The target is the crossover junction endodeoxyribonuclease RuvC from Acidobacteriota.

Target sequence: MARVLGLDPGTRVTGWGLLDGDTRTVTAVEFGRLLPSRNLSRPAALASLTEHLGELLGRLTPDVVVIETPFTGRFPQAALALAETRGALLVALGRWGGEIVEIEPARVKAAVVGHGRAEKQQVAYVVRHALGLRAEPPPDAADALALALCHLRSVLP

Starting binder sequence: HPTEEEKFGEAAVAVIELFLGVELSPAEKEDAKEFFRKLKELPPEEKQGAFFSHLERVAEARAAQ

Co-folded model of the target and the binder:
């Protein structure tokens, strides 16, 4: 059994999802979003995210955190903003000192792109029912749960 | 304009693809849609077990190919 926390960084909002178990038995323990405190400058917002992730790690106590490898695309403005957010999260992960796994998202990205015809709210509704959740996960959290599951399945014997 | 049933079907496919990290074949897509129609009718406490069992069956079928 492993506690796996997935992180799905966005430019402002970071989705997260915690799975407990192995590929045969999985519990979606908790999920949510990390938001910067309101009305902050960019540097202060990044610092806020670092602090919020640190607090989350202390509460959830995962065995491993899974995050996508950096995007190496050709859209520099969006890539830079996302890289800044990712950097703030990595600072918190570094201070936490636990195991960090970066997953190449080719397989996961293909699946995520594949629901371009599906509305994000419909995907969250389906994920809620598939996992038996009391509340719908935000779309970012649904993606983070998928990252965590991808890792769990990749470490099967 | 897709219908609500078509939107649900596409979301069901997307969720299976998301959790398995694969692109489903046309036959696998129809299987996913049918599975989710049945899943909606299960008691809440049975839904997650059924979902992960289905994921495993799909993964095993693909590995046998």
């Amino acid at each position: 059994m492993a506690r796996v926390l997935g992180l799905d960084p966005g430019t402002r909002v970071t989705g997260w999802g915690l799975l407990d178990g192995d590929t045969r038995t999985v519990t979606a323990v908790e999920f949510g979003r990390l938001l910067p405190s309101r009305n902050l400058s960019r540097p202060a917002a990044l610092a806020s995210l670092t602090e919020h992730l640190g607090e989350l790690l202390g509460r959830l106590t995962p065995d491993v955190v899974v995050i996508e490898t950096p995007f190496t695309g050709r859209f520099p403005q969006a890539a830079l903003a996302l890289a800044e957010t990712r950097g703030a999260l990595l600072v918190a992960l570094g201070r936490w000192g636990g195991e960090i796994v970066e997953i190449e998202p080719a397989r996961v990205k293909a699946a995520v792109v594949g629901h371009g015809r599906a509305e994000k709210q419909q995907v969250a509704y389906v994920v809620r029912h598939a996992l038996g959740l009391r509340a719908e996960p935000p779309p970012d959290a649904a993606d983070a749960l998928a990252l965590a599951l991808c890792h769990l399945r990749s470490v099967l014997p | 304009h897709p219908t609500e049933e078509e939107k649900f079907g596409e979301a069901a496919v997307a969720v299976i693809e998301l959790f398995l990290g694969v692109e489903l074949s046309p036959a696998e897509k129809e299987d996913a849609k049918e599975f989710f129609r049945k899943l909606k009718e299960l008691p809440p406490e049975e839904k997650q077990g059924a979902f992960f069992s289905h994921l495993e069956r799909v993964a095993e079928a693909r590995a046998a190919q």

Every structure and binding outcome here is computed, not measured.

## Mutant 1: positions 10 and 21

Glutamine in place of the binder's Glu10, with glutamate in place of Gly21, probably makes no difference to binding. Position 10 has no steady target contact either way. In the loop, Glu21 trades glycine's backbone hydrogen bond to target Arg107 for a salt bridge with the same residue, perhaps an even exchange. The starting design remains the baseline.

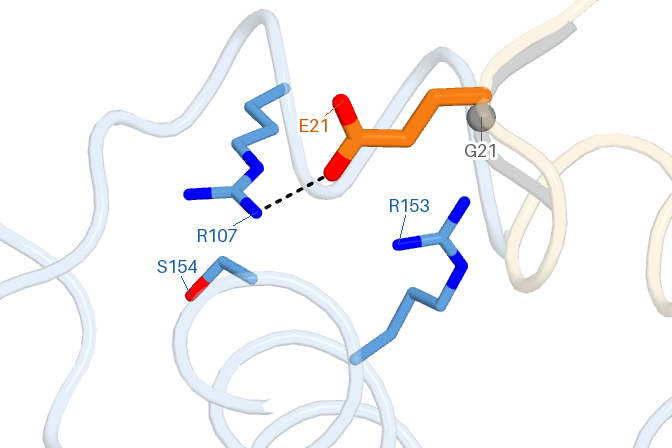
Glutamate (orange) in place of Gly21 (gray, old binder overlaid on the new pose), with target Arg107, Arg153 and Ser154 in blue. Dashes in these pictures mark polar contacts in a single prediction; the text goes by what most predictions agree on, which may be fewer bonds.

## Mutant 2: position 15

Once tyrosine is introduced in place of Val15, the design is predicted to bind more weakly. Valine, in the binder's first helix, rests against target Val123 and Val126, whereas the mutant cannot be placed reliably. The aromatic ring may be too large for this hydrophobic spot. Val15 stays.

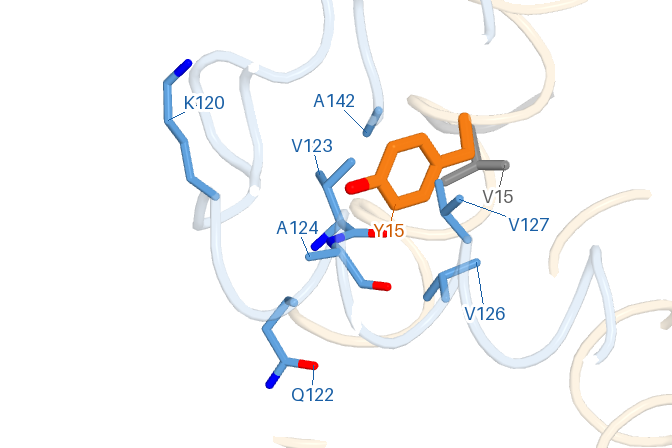
Tyrosine in place of Val15, overlaid on the baseline pose near target Gln122, Val123 and Val126.

## Mutant 3: position 56

Next is aspartate in place of Glu56. Predicted affinity for the target: improved. Glutamate, in the third helix, only grazes target Arg153, while aspartate forms salt bridges with Arg24 and Arg153. Nearby, binder Phe52 gains contact with target Arg24 and Thr25, and binder Leu55 with Arg153. The charge is unchanged, so the shorter side chain probably positions it better. Asp56 joins the baseline.

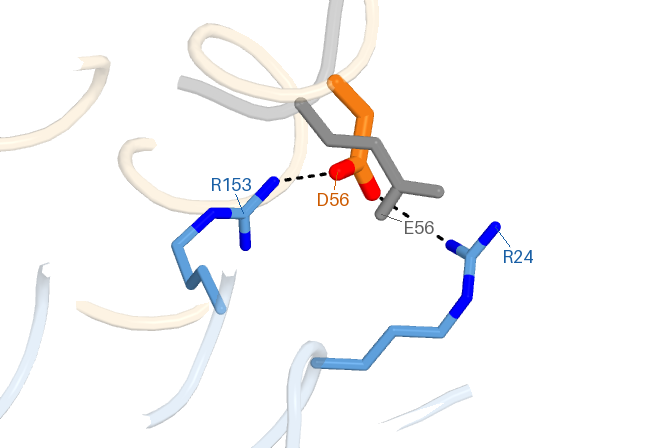
Aspartate in place of Glu56, with target Arg24 and Arg153.

## Mutant 4: positions 22 and 47

Arginine in place of both Val22 and Lys47 probably impairs binding. Loop position 22 makes no lasting target contact in either form. In the third helix, Arg47 lies against target His129 and hydrogen-bonds to it, just as lysine does. These contacts do not explain the decline, and neither substitution is kept.

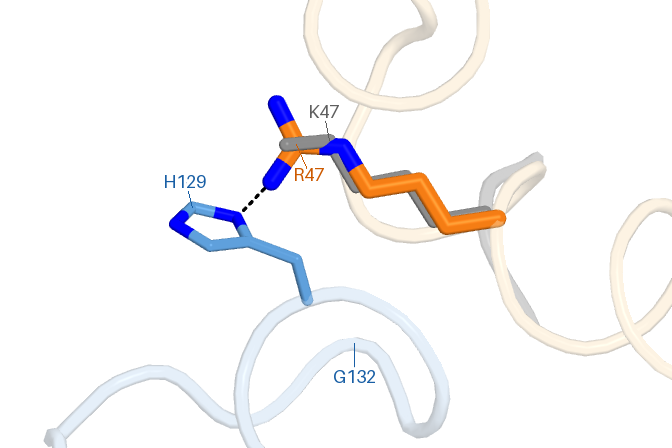
Arginine in place of Lys47, with target His129 and Gly132.

## Mutant 5: position 7

With phenylalanine in place of Lys7, the design becomes a weaker binder in the prediction. The ring keeps lysine's contact with target Gln122 and also reaches Ala118. Along the first helix, however, binder Glu4 loses its hydrogen bond to Gln122, and Phe8 and Ala11 lose target Val126 and Val123, respectively. The bulk may unsettle its neighbors, outweighing contacts gained here and elsewhere. Lys7 stays.

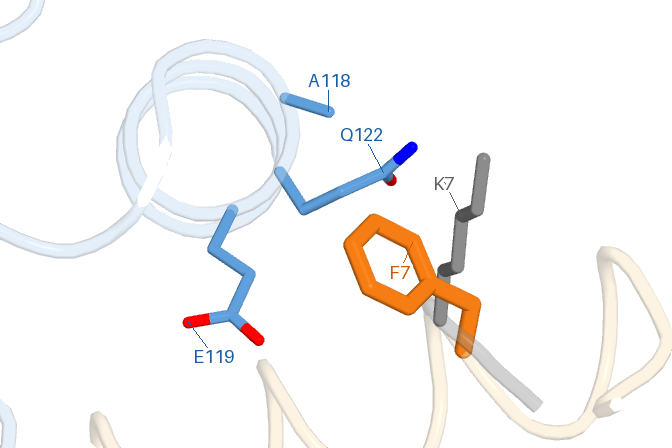
Phenylalanine in place of Lys7, with target Ala118, Glu119 and Gln122.

## Mutant 6: positions 8 and 18

This mutant has isoleucine in place of Phe8 and methionine in place of Leu18, both in the first helix. Computed affinity: improved. Ile8 keeps target Tyr125 but gives up Val126, while Met18 keeps target Ala146 and adds Ala111. In the second helix, binder Phe36 trades target Ala130 for Tyr125 and His129. Flexible methionine may fit better, or the smaller isoleucine may make room for Phe36. Neither is tested alone, and both enter the baseline.

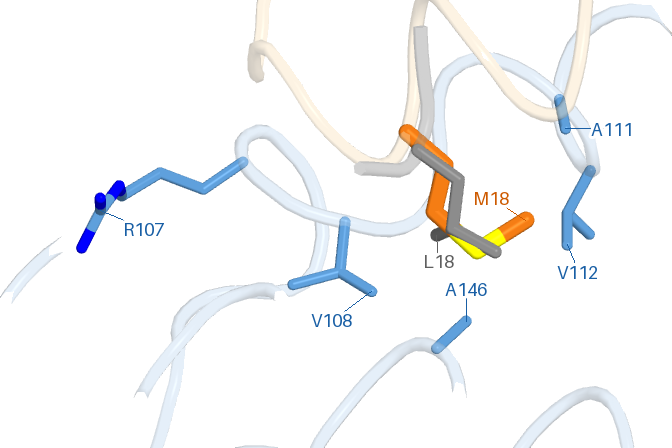
Methionine in place of Leu18, with target residues including Ala111, Val112 and Ala146.

## Mutant 7: position 17

Alanine in place of Glu17 probably leaves binding unchanged. Contact at this first-helix position shifts from target Ala110 to Ala111. Neither target alanine offers a charged partner, which may be why the carboxylate is dispensable. The baseline keeps Glu17.

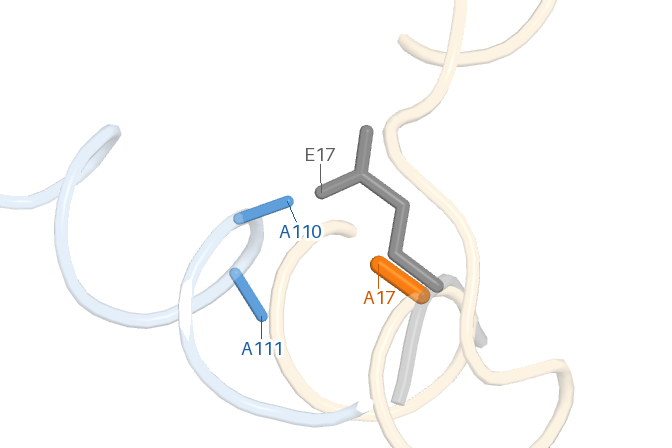
Alanine in place of Glu17, with target Ala110 and Ala111.

## Mutant 8: position 19

Once leucine stands in place of Phe19, the design is predicted to bind far more tightly. Phenylalanine, near the end of the first helix, touches target Ala146 and Leu149. Leucine sits against Leu149 and Cys150, and its backbone hydrogen-bonds to target Arg107. A smaller, branched hydrophobic side chain plausibly fits this helical surface better and lets the main chain settle within bonding reach. Leu19 is carried forward.

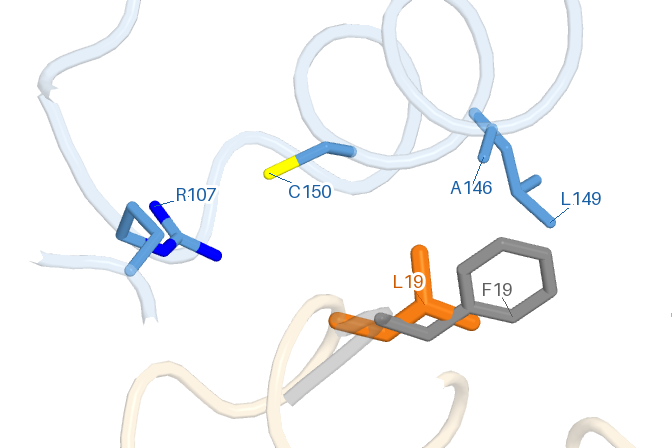
Leucine in place of Phe19, with target Arg107, Ala146, Leu149 and Cys150.

## Mutant 9: position 40

The substitution here is glycine in place of Lys40. Expected affinity: maintained. Lysine reaches from the second helix to target His129, and glycine loses that contact. It seems to contribute little, perhaps because binder Phe36 and Lys47 also engage the histidine. The baseline is unchanged.

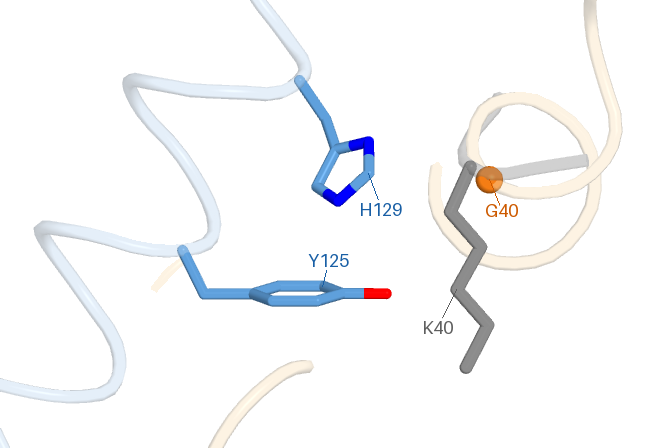
Glycine in place of Lys40, with target Tyr125 and His129.

## Mutant 10: position 7

Arginine in place of Lys7 probably has no effect on binding. Both lie against target Gln122. Unlike phenylalanine, arginine preserves a long, flexible, positively charged side chain, which may explain why it is tolerated. Lys7 is retained.

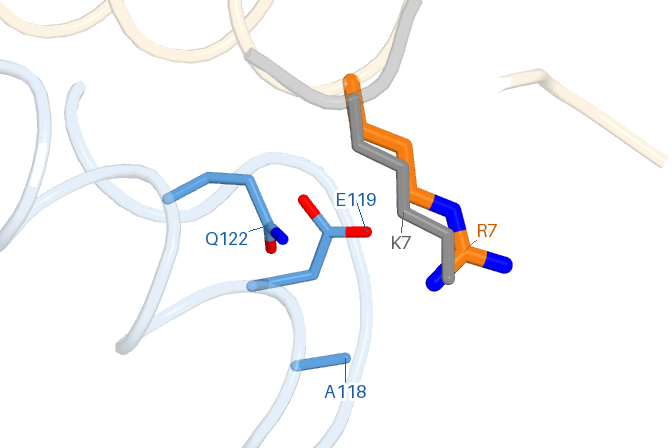
Arginine in place of Lys7, with target Ala118, Glu119 and Gln122.

## Mutant 11: positions 7 and 51

When arginine in place of Lys7 is joined by histidine in place of Phe51, predicted binding weakens. Position 7 still touches target Gln122, and position 51, in the third helix, still touches target Ala130. Since Arg7 alone is neutral, histidine is the likelier cause: its smaller, more polar ring may be a poorer match for alanine's methyl group. Neither substitution is kept.

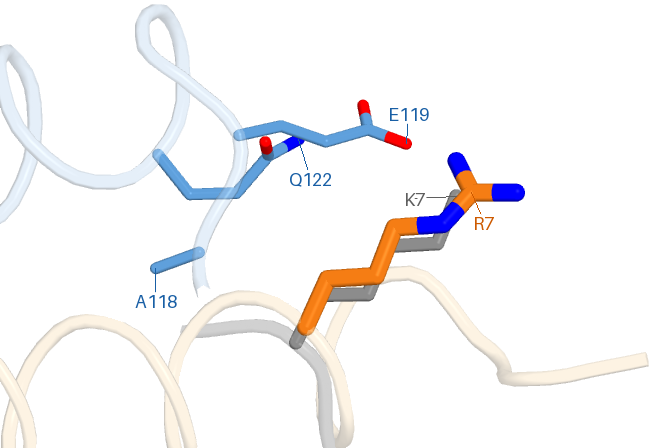
Arginine in place of Lys7 in the double mutant, with target Ala118, Glu119 and Gln122.

## Mutant 12: positions 21 and 48

Now aspartate appears in place of Gly21, and leucine in place of Gln48. Modelled affinity: worsened. Asp21 forms a salt bridge with target Arg107, which glycine now only brushes. In the third helix, Leu48 keeps target Val26 and Leu131 and adds Thr25, but lacks glutamine's hydrogen bond to the Val26 backbone. Binder Phe52 also loses Val26. Those losses may outweigh the salt bridge, though the two substitutions cannot be judged separately. The baseline stands.

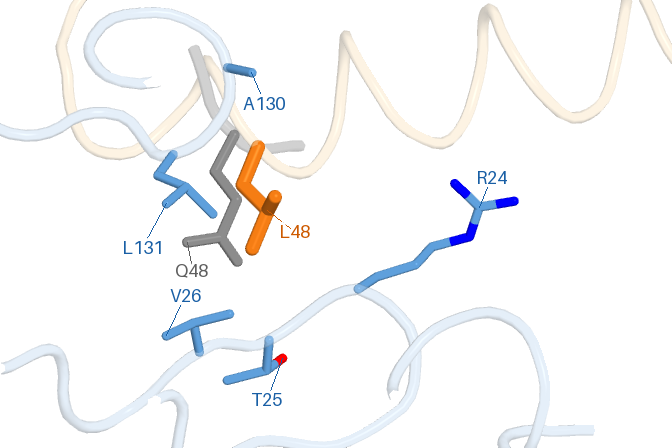
Leucine in place of Gln48, with target residues including Thr25, Val26 and Leu131.

## Mutant 13: position 55

Glutamate in place of Leu55 probably impairs binding severely. Leucine, in the third helix, leans on target Arg153, and the mutant yields no dependable bound arrangement. An acid beside arginine looks attractive, but arginine also has a hydrocarbon stem, and nonpolar packing may be what matters here. Leu55 stays.

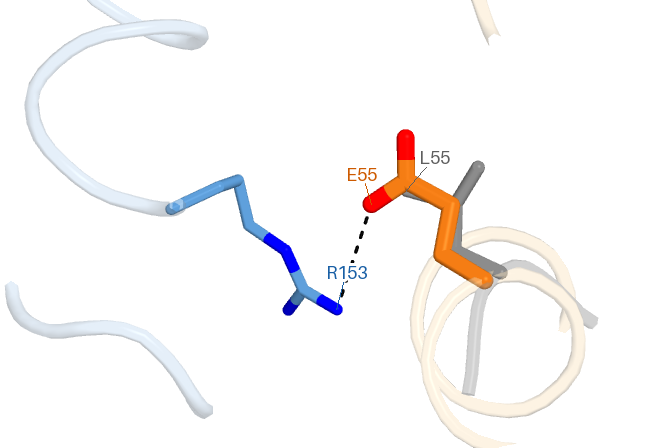
Glutamate in place of Leu55, with target Arg153.

## Mutant 14: positions 19 and 21

With lysine in place of Leu19 and phenylalanine in place of Gly21, the design is expected to be a far weaker binder. Its position on the target is too uncertain to assign contacts. Lysine would bring a charge to where leucine meets target Leu149 and Cys150, and phenylalanine could crowd the loop near target Arg107. Either might be responsible, and both are dropped.

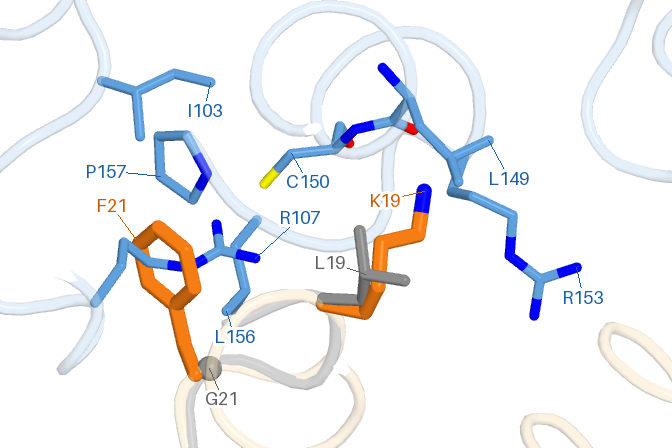
Lysine in place of Leu19 and phenylalanine in place of Gly21, overlaid on the baseline pose near target Arg107, Leu149, Cys150 and Arg153.

## Mutant 15: positions 4 and 20

This mutant carries leucine in place of Glu4 and isoleucine in place of Leu20. Predicted affinity: maintained. Leu4 replaces a hydrogen bond to target Gln122 with simple packing, while Ile20 loses a marginal contact with target Arg107. The ends of the first helix appear to tolerate this pair, but it is not adopted.

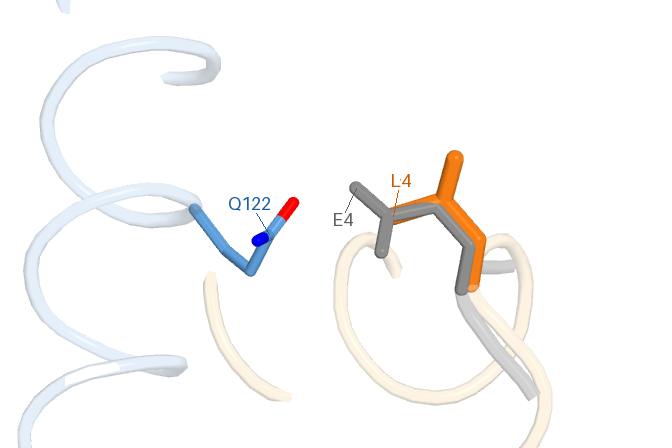
Leucine in place of Glu4, with target Gln122.

## Mutant 16: position 47

Histidine in place of Lys47 probably makes no difference to binding. It preserves the hydrogen bond and packing with target His129, while losing target Gly132. Histidine is mostly uncharged at neutral pH, so a positive charge may be unnecessary here. Lys47 remains.

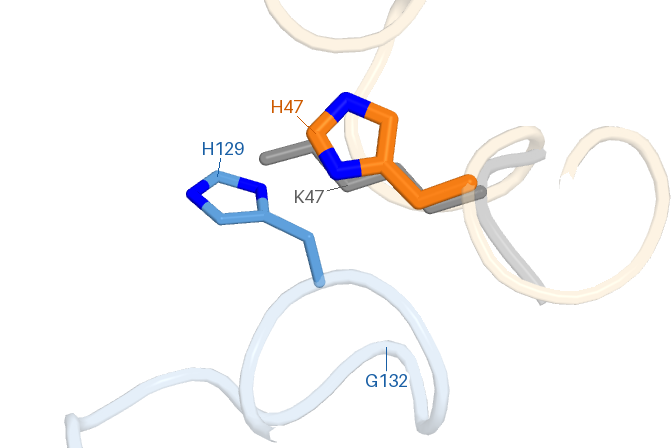
Histidine in place of Lys47, with target His129 and Gly132.

## Mutant 17: position 55

Once tryptophan is put in place of Leu55, computed binding becomes weaker. Leucine's contact with target Arg153 disappears, and the large ring finds no steady partner. New contacts from binder Lys7 to target Glu119 and from Met18 to target Val108 apparently do not compensate. Alongside the glutamate result, this suggests that shape matters as well as hydrophobicity. Leu55 is kept.

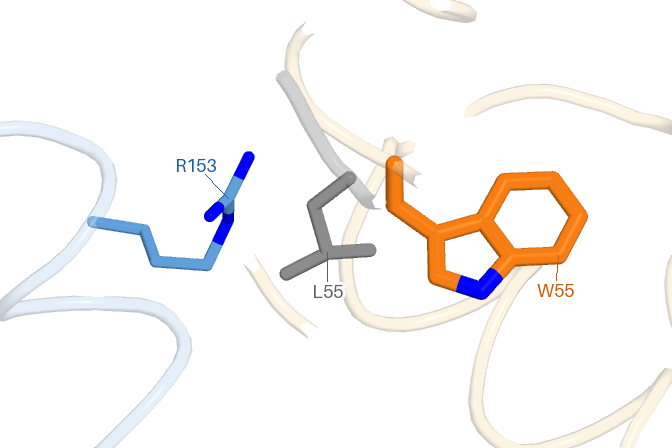
Tryptophan in place of Leu55, with target Arg153.

## Mutant 18: position 48

Next is glutamate in place of Gln48. Expected affinity: worsened. Both residues hydrogen-bond to the backbone of target Val26 and touch Val26 and Leu131, so their own contacts do not explain the difference. Holding a charge against these nonpolar residues may be costly, and binder Phe52 also loses target Arg24. Gln48 stays.

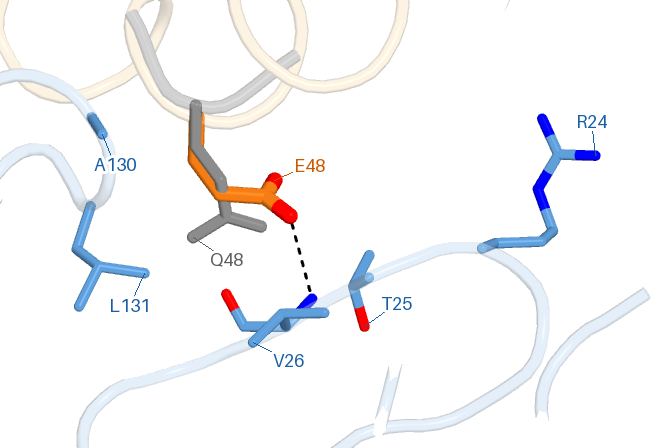
Glutamate in place of Gln48, with target residues including Arg24, Val26 and Leu131.

## Mutant 19: position 14

With serine in place of Ala14, the design is predicted to bind neither more tightly nor more weakly. Alanine, in the first helix, rests on target Val112, whereas serine just skims target Ala110. The Val112 contact therefore seems minor, and the baseline keeps Ala14.

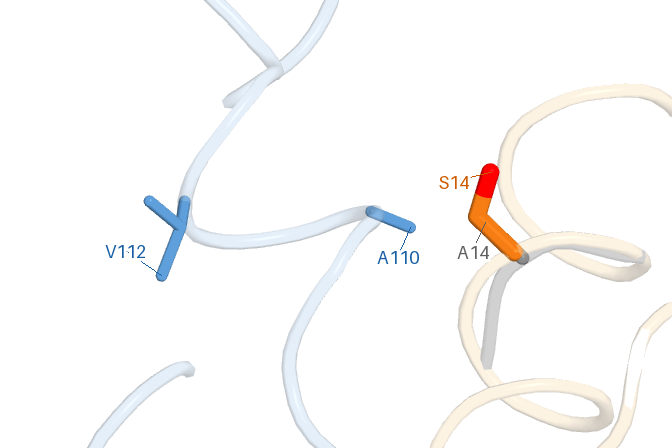
Serine in place of Ala14, with target Ala110 and Val112.

## What the predictions favor

The best design in the series is mutant 8, which carries Ile8, Met18, Leu19 and Asp56. It has a confidently modelled interface and is predicted to bind far better than the start.

Final binder sequence: HPTEEEKIGEAAVAVIEMLLGVELSPAEKEDAKEFFRKLKELPPEEKQGAFFSHLDRVAEARAAQ

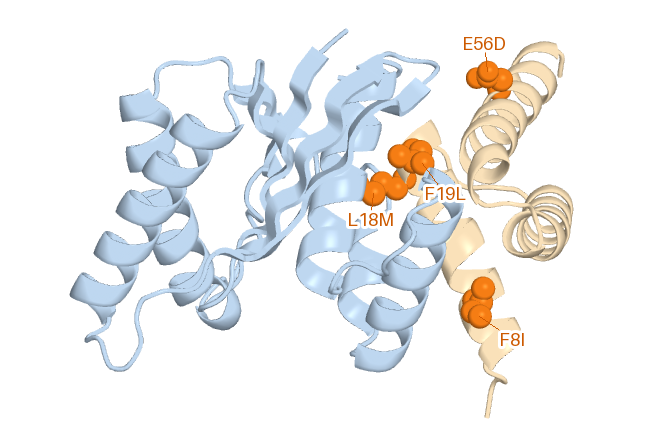
The whole final complex, with the target pale blue, the binder pale orange and side chains that differ from the start as orange spheres.

On the binder's first helix, the predictions favor moderately sized hydrophobic side chains: Val15 against target Val126 and especially Leu19 against target Leu149 and Cys150, with its backbone bonded to Arg107. Ile8 and Met18 are favored as a pair, the former on target Tyr125 and the latter among target Lys109, Ala146 and Leu147. From the second helix, Phe36 covers target Tyr125, Val126 and His129, though no mutant tests it.

On the third helix, they favor a short acid at 56 for target Arg24 and Arg153, leucine at 55 against Arg153, and neutral glutamine at 48 bonded to the backbone of target Val26. Binder Phe51 meets target Ala130, while the untested Phe52 spans target Arg24 to Val26 and Leu149. Lysine or histidine at 47 suits target His129.

The predictions argue against the aromatic residues tried at binder positions 7, 15, 19 and 55, against glutamate at 48 or 55 and, less certainly, against lysine at 19 or histidine at 51. The substitutions tried at 4, 10, 14, 17, 20 and 40 are tolerated but bring no predicted gain.